User: Which surface does this minibinder cover on its target, a bacterial cold shock domain-containing protein?

Target: MSERLTGLVRWFSPRRGYGFIQLPEGEDVFVHFSEIRGDGFKTLYEGEEVEFSVKDAPKGLQAVDVVRLNIYAPPYEPES

Starting binder, 72 residues: QLPPISDRQFEAMADFYIDAVRRDAERRREYRREFREIYEDVIRLGLGVSRRVADRIYREVERAVEEAERQQ

Folding the sequences together gives this model.
Amino acid sequence: MSERLTGLVRWFSPRRGYGFIQLPEGEDVFVHFSEIRGDGFKTLYEGEEVEFSVKDAPKGLQAVDVVRLNIYAPPYEPES
Amino acid sequence: QLPPISDRQFEAMADFYIDAVRRDAERRREYRREFREIYEDVIRLGLGVSRRVADRIYREVERAVEEAERQQ
Repeated sequence: MSERLTGLVRWFSPRRGYGFIQLPEGEDVFVHFSEIRGDGFKTLYEGEEVEFSVKDAPKGLQAVDVVRLNIYAPPYEPES
Repeated sequence: QLPPISDRQFEAMADFYIDAVRRDAERRREYRREFREIYEDVIRLGLGVSRRVADRIYREVERAVEEAERQQ
């Protein structure tokens, strides 16, 4: 069972599909859009709180299974 | 534009792409292309990674792609 950490999104580029999450103490953690849990267009917003697991890789930390904690989810677009 | 990227951040990004190209033959070309764009941003926009580090890391990702393709 992977340990879950909480961090704040330092920045995320929806155009490029990647960004970094800041831990309270420690280095930034790389996040790729494919690790963001959810449907539709996957993005994160600067300063947003996320929960994630960390994959310890030889050259740095990678975020796995990223869940957005305190977001206002936009309403689904109506069928029109 | 994109915020600065440190040497250590760029290394972490590269590790993700190395794993991705090794694990996912179907999307290997897409992951290779994505990382090339990151590298180009790093050197073109001066995002904080030294040229020597950026070039070394880019070669490591390309080597992983070549290795993965050879095993297919």

Expert: It covers a patch of exposed rings on the target's strands, made of Trp11, Tyr18, Phe20, Phe30 and His32. Around them lie charged target residues, including Arg16, Glu27, Lys55 and Lys59. The binder's first helix crosses the patch, while its second helix and opening loop reach the edges. All structures and effects on binding discussed here are computed by a predictive model, not measured.

User: What does Ala12Thr do in the binder's first helix?

Expert: This mutant is more likely to bind, by the model, and becomes the best design so far. Alanine touches only the target's Gly60. Threonine keeps that contact, reaches Phe30 and hydrogen-bonds to the backbone of Lys59. Its methyl and hydroxyl groups seem well matched to a spot between a ring and a loop. Elsewhere, the binder's Asp15 and Tyr17 gain hydrogen bonds to the target's Gln62 and His32 respectively, while its Gln9 loses one to Asp28.

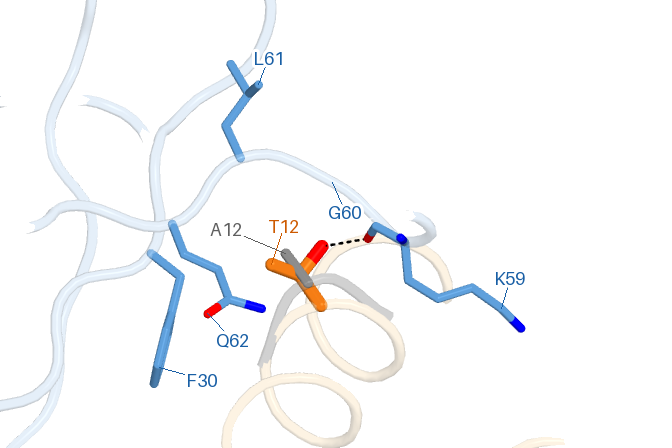
Ala12Thr beside target Phe30, Lys59 and Gly60, with the old side chain gray, the new one orange and target residues blue. Only one of the repeated predictions is pictured each time, with dashes for its possible hydrogen bonds; the text follows the consensus of the predictions, so the two can differ.

User: And Glu34Phe, in the second helix?

Expert: The model makes binding far less likely, so glutamate stays. A hydrogen bond to the target's His32 gives way to contact with its Phe33, and the binder's Glu11 settles against the target's Lys59. A rigid ring may fit awkwardly here, though the contacts alone don't explain so large a drop.

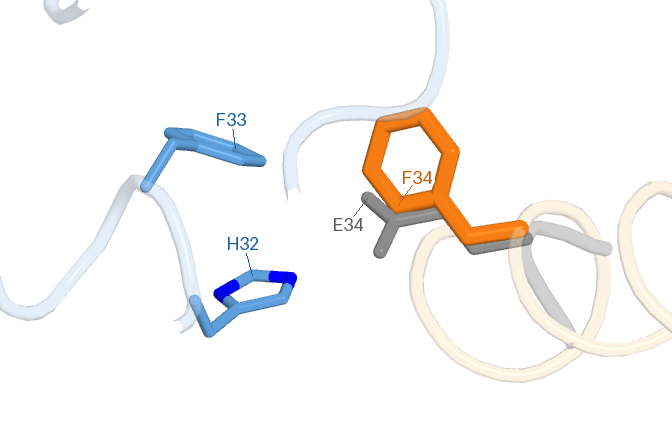
Glu34Phe with the target's His32 and Phe33.

User: How does Met13Ile fare in the first helix?

Expert: It raises the predicted likelihood of binding and is carried forward with Thr12. Both side chains lie against the target's Tyr18, Phe20 and Phe30. Since the partners are unchanged, the benefit presumably comes from shape, with compact, branched isoleucine filling the space while having less flexibility to lose.

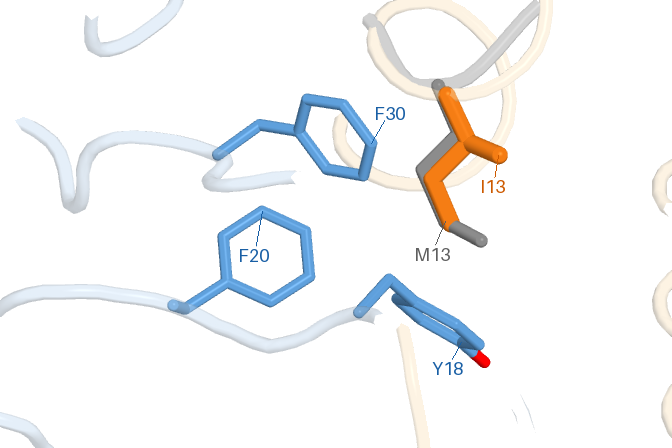
Met13Ile among the target's Tyr18, Phe20 and Phe30.

User: What about Tyr31Ala, in the second helix?

Expert: Binding is about as likely as before, by the model, and the substitution is not kept. Tyrosine only grazes the target's His32, and alanine has no lasting contact, so this ring appears to add little to the interface.

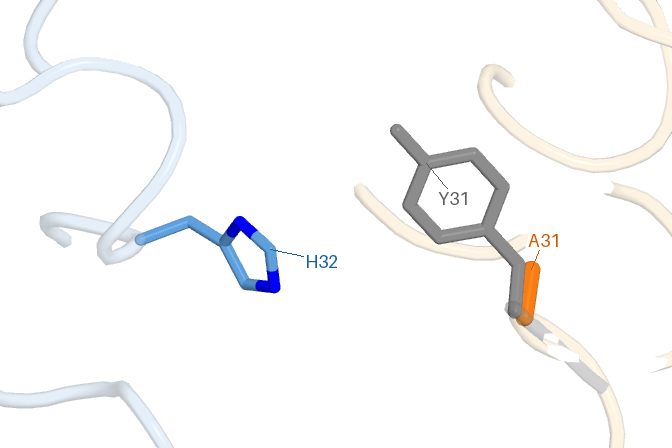
Tyr31Ala near the target's His32.

User: Back in the first helix, what happens with Phe16Glu?

Expert: The mutant is predicted to be far less likely to bind. Phenylalanine rests against the target's Phe30 and His32, whereas with glutamate the model cannot place the binder reliably. Losing the ring and bringing a charge to a largely nonpolar surface are both plausible costs.

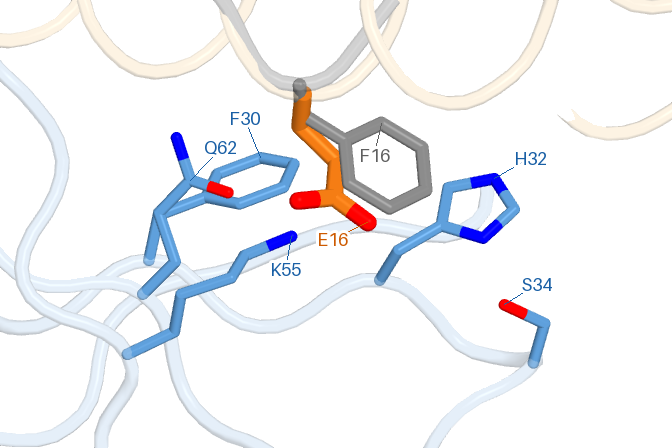
Phe16Glu with the target's Phe30, His32 and Lys55.

User: And Phe16Gln?

Expert: This too is far less likely to bind than the best design so far, according to the model. No dependable arrangement replaces the contacts with the target's Phe30 and His32. Glutamine is neutral, which suggests that the missing ring matters beyond any effect of charge.

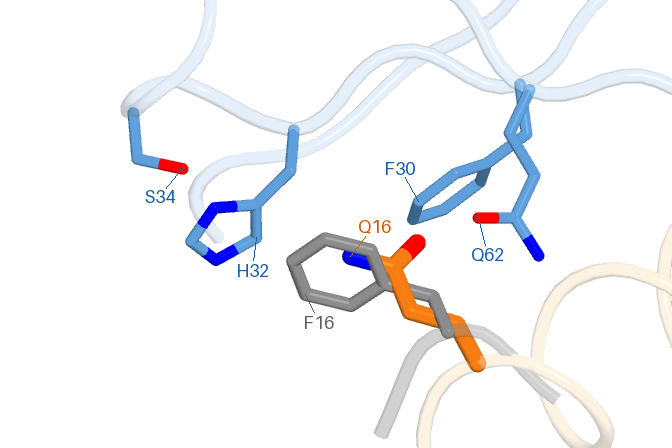
Phe16Gln with the target's Phe30, His32 and Gln62.

User: What does Ile13Phe do?

Expert: The modelled chance of binding falls sharply. Phenylalanine meets the same target rings as isoleucine, those of Tyr18, Phe20 and Phe30, but nearby contacts change. The binder's Asp15 trades its hydrogen bond to the target's Gln62 for a salt bridge and a backbone hydrogen bond with Lys59, and the binder's Tyr17 loses its bond to His32. The extra bulk may be shifting the helix.

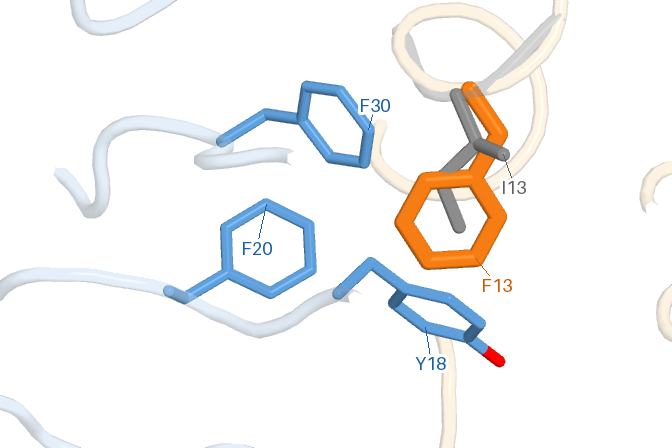
Ile13Phe beside the target's Tyr18, Phe20 and Phe30.

User: How about Ile13Tyr?

Expert: By the model it is far less likely to bind, so Ile13 remains. Where isoleucine nestles among the target's Tyr18, Phe20 and Phe30, tyrosine leaves the binder's position uncertain. An aromatic target surface need not welcome another ring, and this site seems to lack room for one.

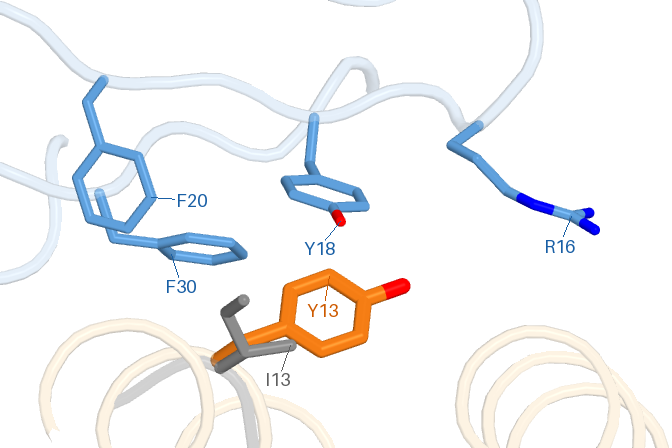
Ile13Tyr with the target's Arg16, Tyr18, Phe20 and Phe30.

User: One turn earlier in that helix, what comes of Gln9Phe?

Expert: Binding becomes much less likely in the prediction, and the substitution is dropped. Glutamine lies against the target's Phe20. Phenylalanine touches both Phe20 and Phe30, and the binder's Pro3 also reaches Phe20. However, the binder's Ile13 loses Phe20 and its Asp15 comes away from Lys59, so the new ring may be crowding out a useful neighbour.

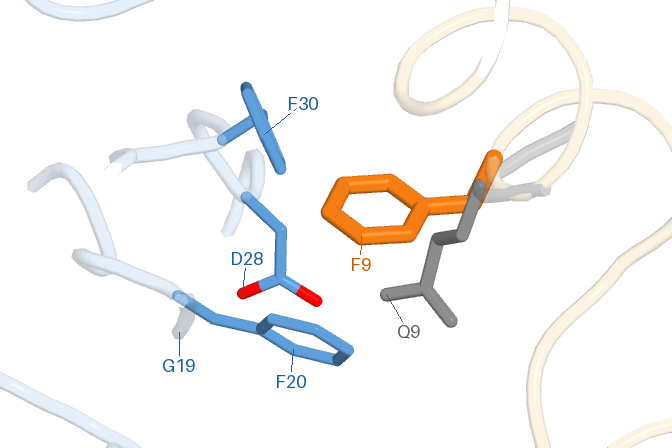
Gln9Phe near the target's Phe20, Asp28 and Phe30.

User: What is the effect of Ile38Lys, in the second helix?

Expert: The model rates this mutant less likely to bind, so isoleucine is retained. Lysine preserves the contact with the target's Tyr18 and adds a hydrogen bond to the backbone of Arg16. That bond apparently fails to make up for replacing a firm nonpolar side chain with a flexible, charged one.

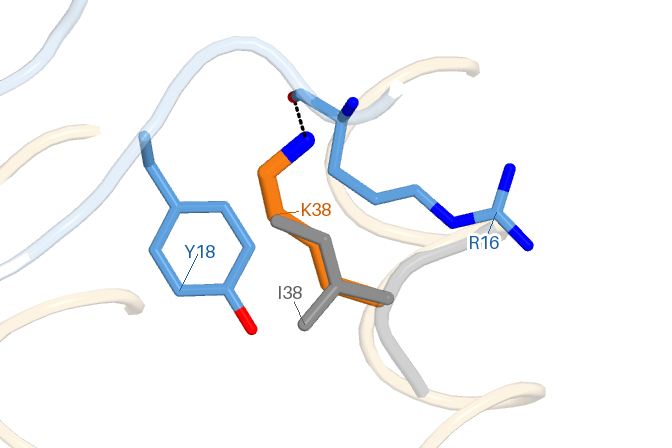
Ile38Lys with the target's Arg16 and Tyr18.

User: And Asp41Glu, further along that helix?

Expert: It leaves the design far less likely to bind, by the model, and aspartate stays. Both acids form a salt bridge with the target's Arg16, so the contacts don't explain the result. Glutamate's extra carbon could make the geometry less favorable.

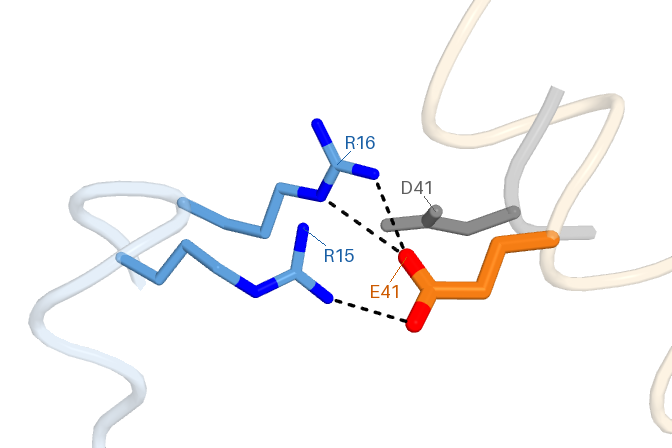
Asp41Glu beside the target's Arg15 and Arg16.

User: How does Glu11Gln do in the first helix?

Expert: The predicted likelihood of binding hardly moves, and the best design so far stands. Glutamate only brushes the target's Lys59, and glutamine has no steady partner, so this charge seems dispensable. The binder's Asp15 also loses its hydrogen bond to the target's Gln62, without evident cost.

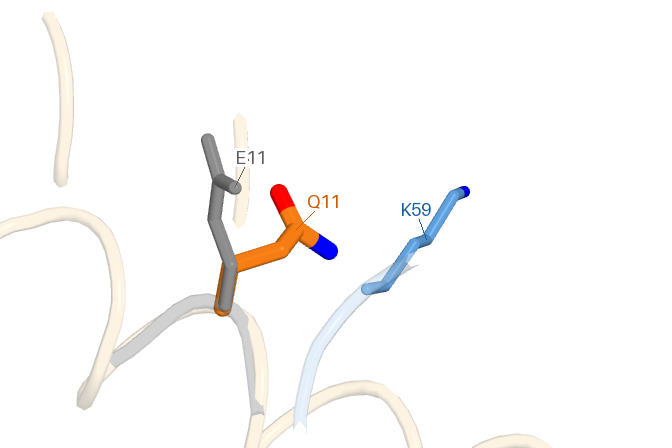
Glu11Gln near the target's Lys59.

User: What about Phe16Leu?

Expert: The model finds it far less likely to bind, so Phe16 is kept. Phenylalanine's fit against the target's Phe30 and His32 gives way to a complex that cannot be placed with confidence. Leucine is nonpolar too, so the position probably needs a broad, flat ring as well as hydrophobicity.

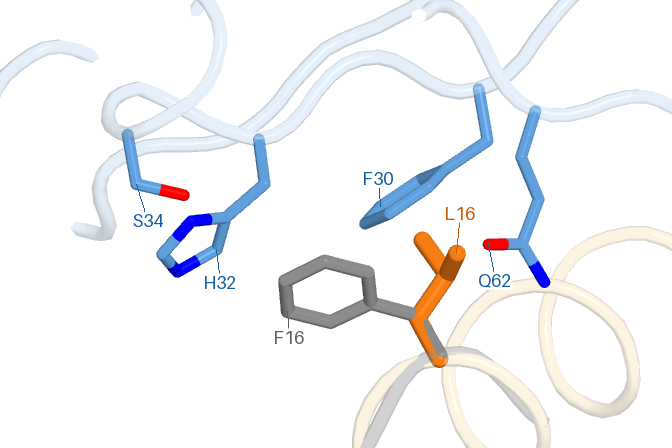
Phe16Leu laid onto the earlier design's pose, with the target's Phe30, His32 and Gln62.

User: What happens with Thr12Ala, now that Ile13 is present?

Expert: Going back to alanine makes binding far less likely in the model. Threonine's contacts with the target's Phe30 and Gly60 disappear, along with its hydrogen bond to the Lys59 backbone, leaving just a glancing touch on Lys59. This supports the idea that Thr12 anchors the helix to that loop, and it stays.

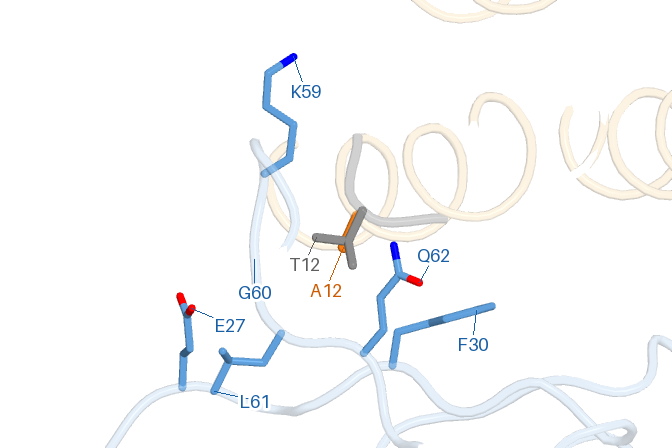
Thr12Ala with the target's Phe30, Lys59 and Gly60.

User: In the second helix again, what does Glu34Met do?

Expert: This mutant is more likely to bind, by the model, and Met34 joins Thr12 and Ile13 in the best design so far. It exchanges glutamate's hydrogen bond to the target's His32 for nonpolar contact with Phe33. Phenylalanine at this position also reaches Phe33 yet fares badly, so touching that ring is not enough. Methionine's slender, flexible chain may adapt where a rigid ring cannot, although the two mutants also differ at position 13.

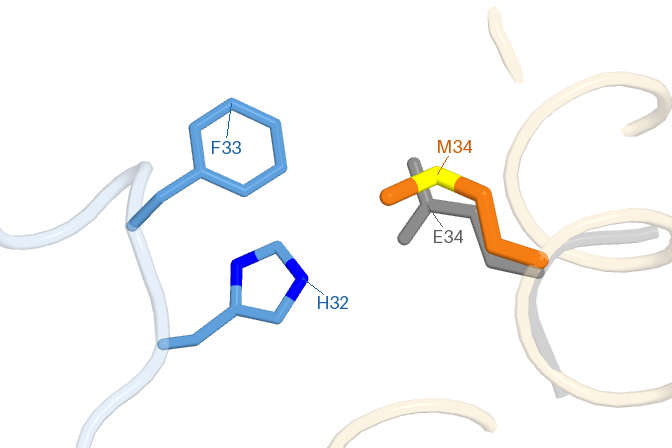
Glu34Met beside the target's His32 and Phe33.

User: And Pro3Tyr, in the binder's opening loop?

Expert: The model sees it as about equally likely to bind, and proline stays. Either residue lies against the target's Trp11, which suggests that this edge accepts differently shaped rings and gains little from the larger one.

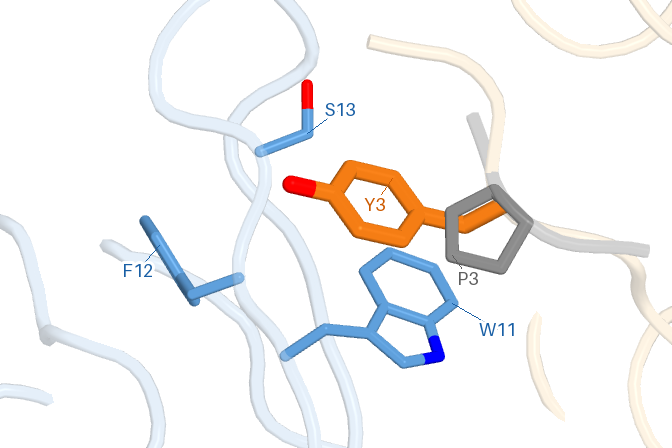
Pro3Tyr with the target's Trp11, Phe12 and Ser13.

User: What comes of Asp15Glu in the first helix?

Expert: Binding is predicted to be about as likely, so it is not adopted. Both acids touch the target's Lys59. Glutamate swaps the hydrogen bond to Gln62 for one to the Lys59 backbone and reaches Ala57, while the binder's Glu11 also gains contact with Lys59. The two arrangements seem to serve this loop similarly well.

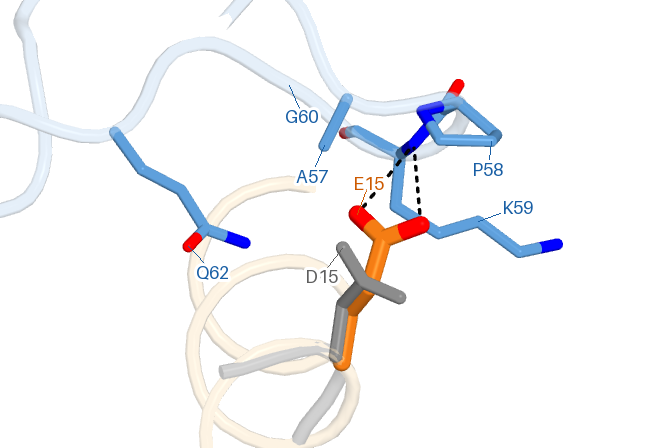
Asp15Glu near the target's Ala57, Lys59 and Gln62.

User: How does Phe16Trp fare?

Expert: The computed chance of binding is essentially unchanged, and phenylalanine remains. Tryptophan keeps the contacts with the target's Phe30 and His32 and extends to Gln62. Its being tolerated, when glutamate, glutamine and leucine are not, points to an aromatic face as the requirement.

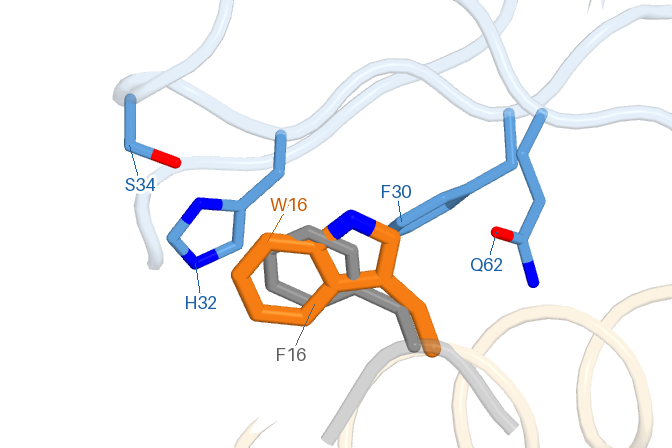
Phe16Trp with the target's Phe30, His32 and Gln62.

User: And Gln9Leu?

Expert: By the model, this mutant is much less likely to bind, and it is set aside. Leucine touches the target's Phe20 as glutamine does. Elsewhere the binder's Glu11 gains contact with the target's Lys59, but its Ile5 leaves Trp11 and its Glu37 loses a salt bridge to Arg16. As with phenylalanine, a more hydrophobic residue here seems to disturb how the rest of the binder sits.

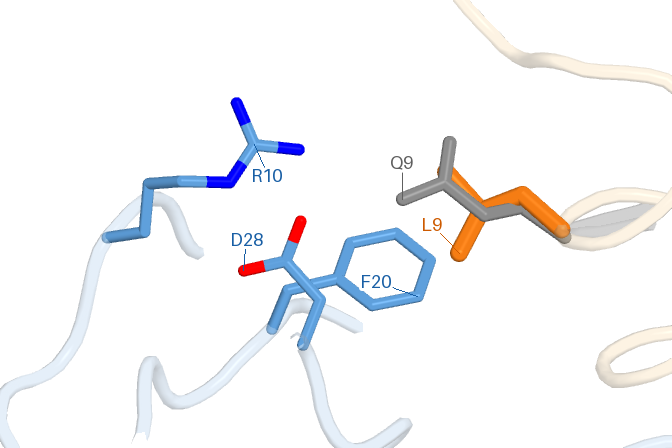
Gln9Leu beside the target's Arg10, Phe20 and Asp28.

User: Which design is best overall?

Expert: It is the one combining Ala12Thr, Met13Ile and Glu34Met. The model finds it far more likely to bind than the starting design and is confident of its interface.

Final binder: QLPPISDRQFETIADFYIDAVRRDAERRREYRRMFREIYEDVIRLGLGVSRRVADRIYREVERAVEEAERQQ

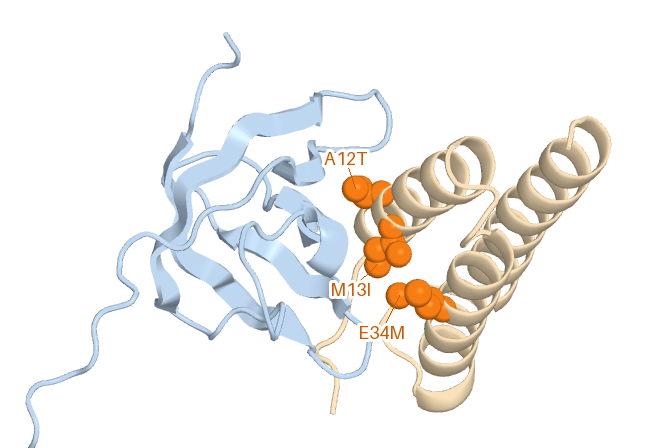
The whole final complex, with the target pale blue, the binder pale orange and the side chains from Ala12Thr, Met13Ile and Glu34Met as orange spheres.

User: So what does this target want from a binder?

Expert: The predictions favor a closely fitted first helix over the target's aromatic patch. On the binder, position 12 suits threonine, which can touch the target's Phe30 while bonding to the Lys59 backbone. Position 13 suits compact isoleucine against the target's Tyr18, Phe20 and Phe30, and position 16 needs an aromatic ring against Phe30 and His32. Position 9 does best as glutamine among the residues tried.

In the second helix, the predictions favor flexible, nonpolar methionine at 34 against the target's Phe33, isoleucine at 38 against Tyr18, and the short acid aspartate at 41 paired with Arg16. Binder positions 3, 11, 15 and 31 each tolerate the one substitution tried.

The model argues against aromatic rings at 13 and 34, non-aromatic residues at 16, hydrophobic replacements at 9, lysine at 38 and a longer acid at 41. On this surface, a side chain's shape and its effect on its neighbours appear to matter more than simply adding contacts.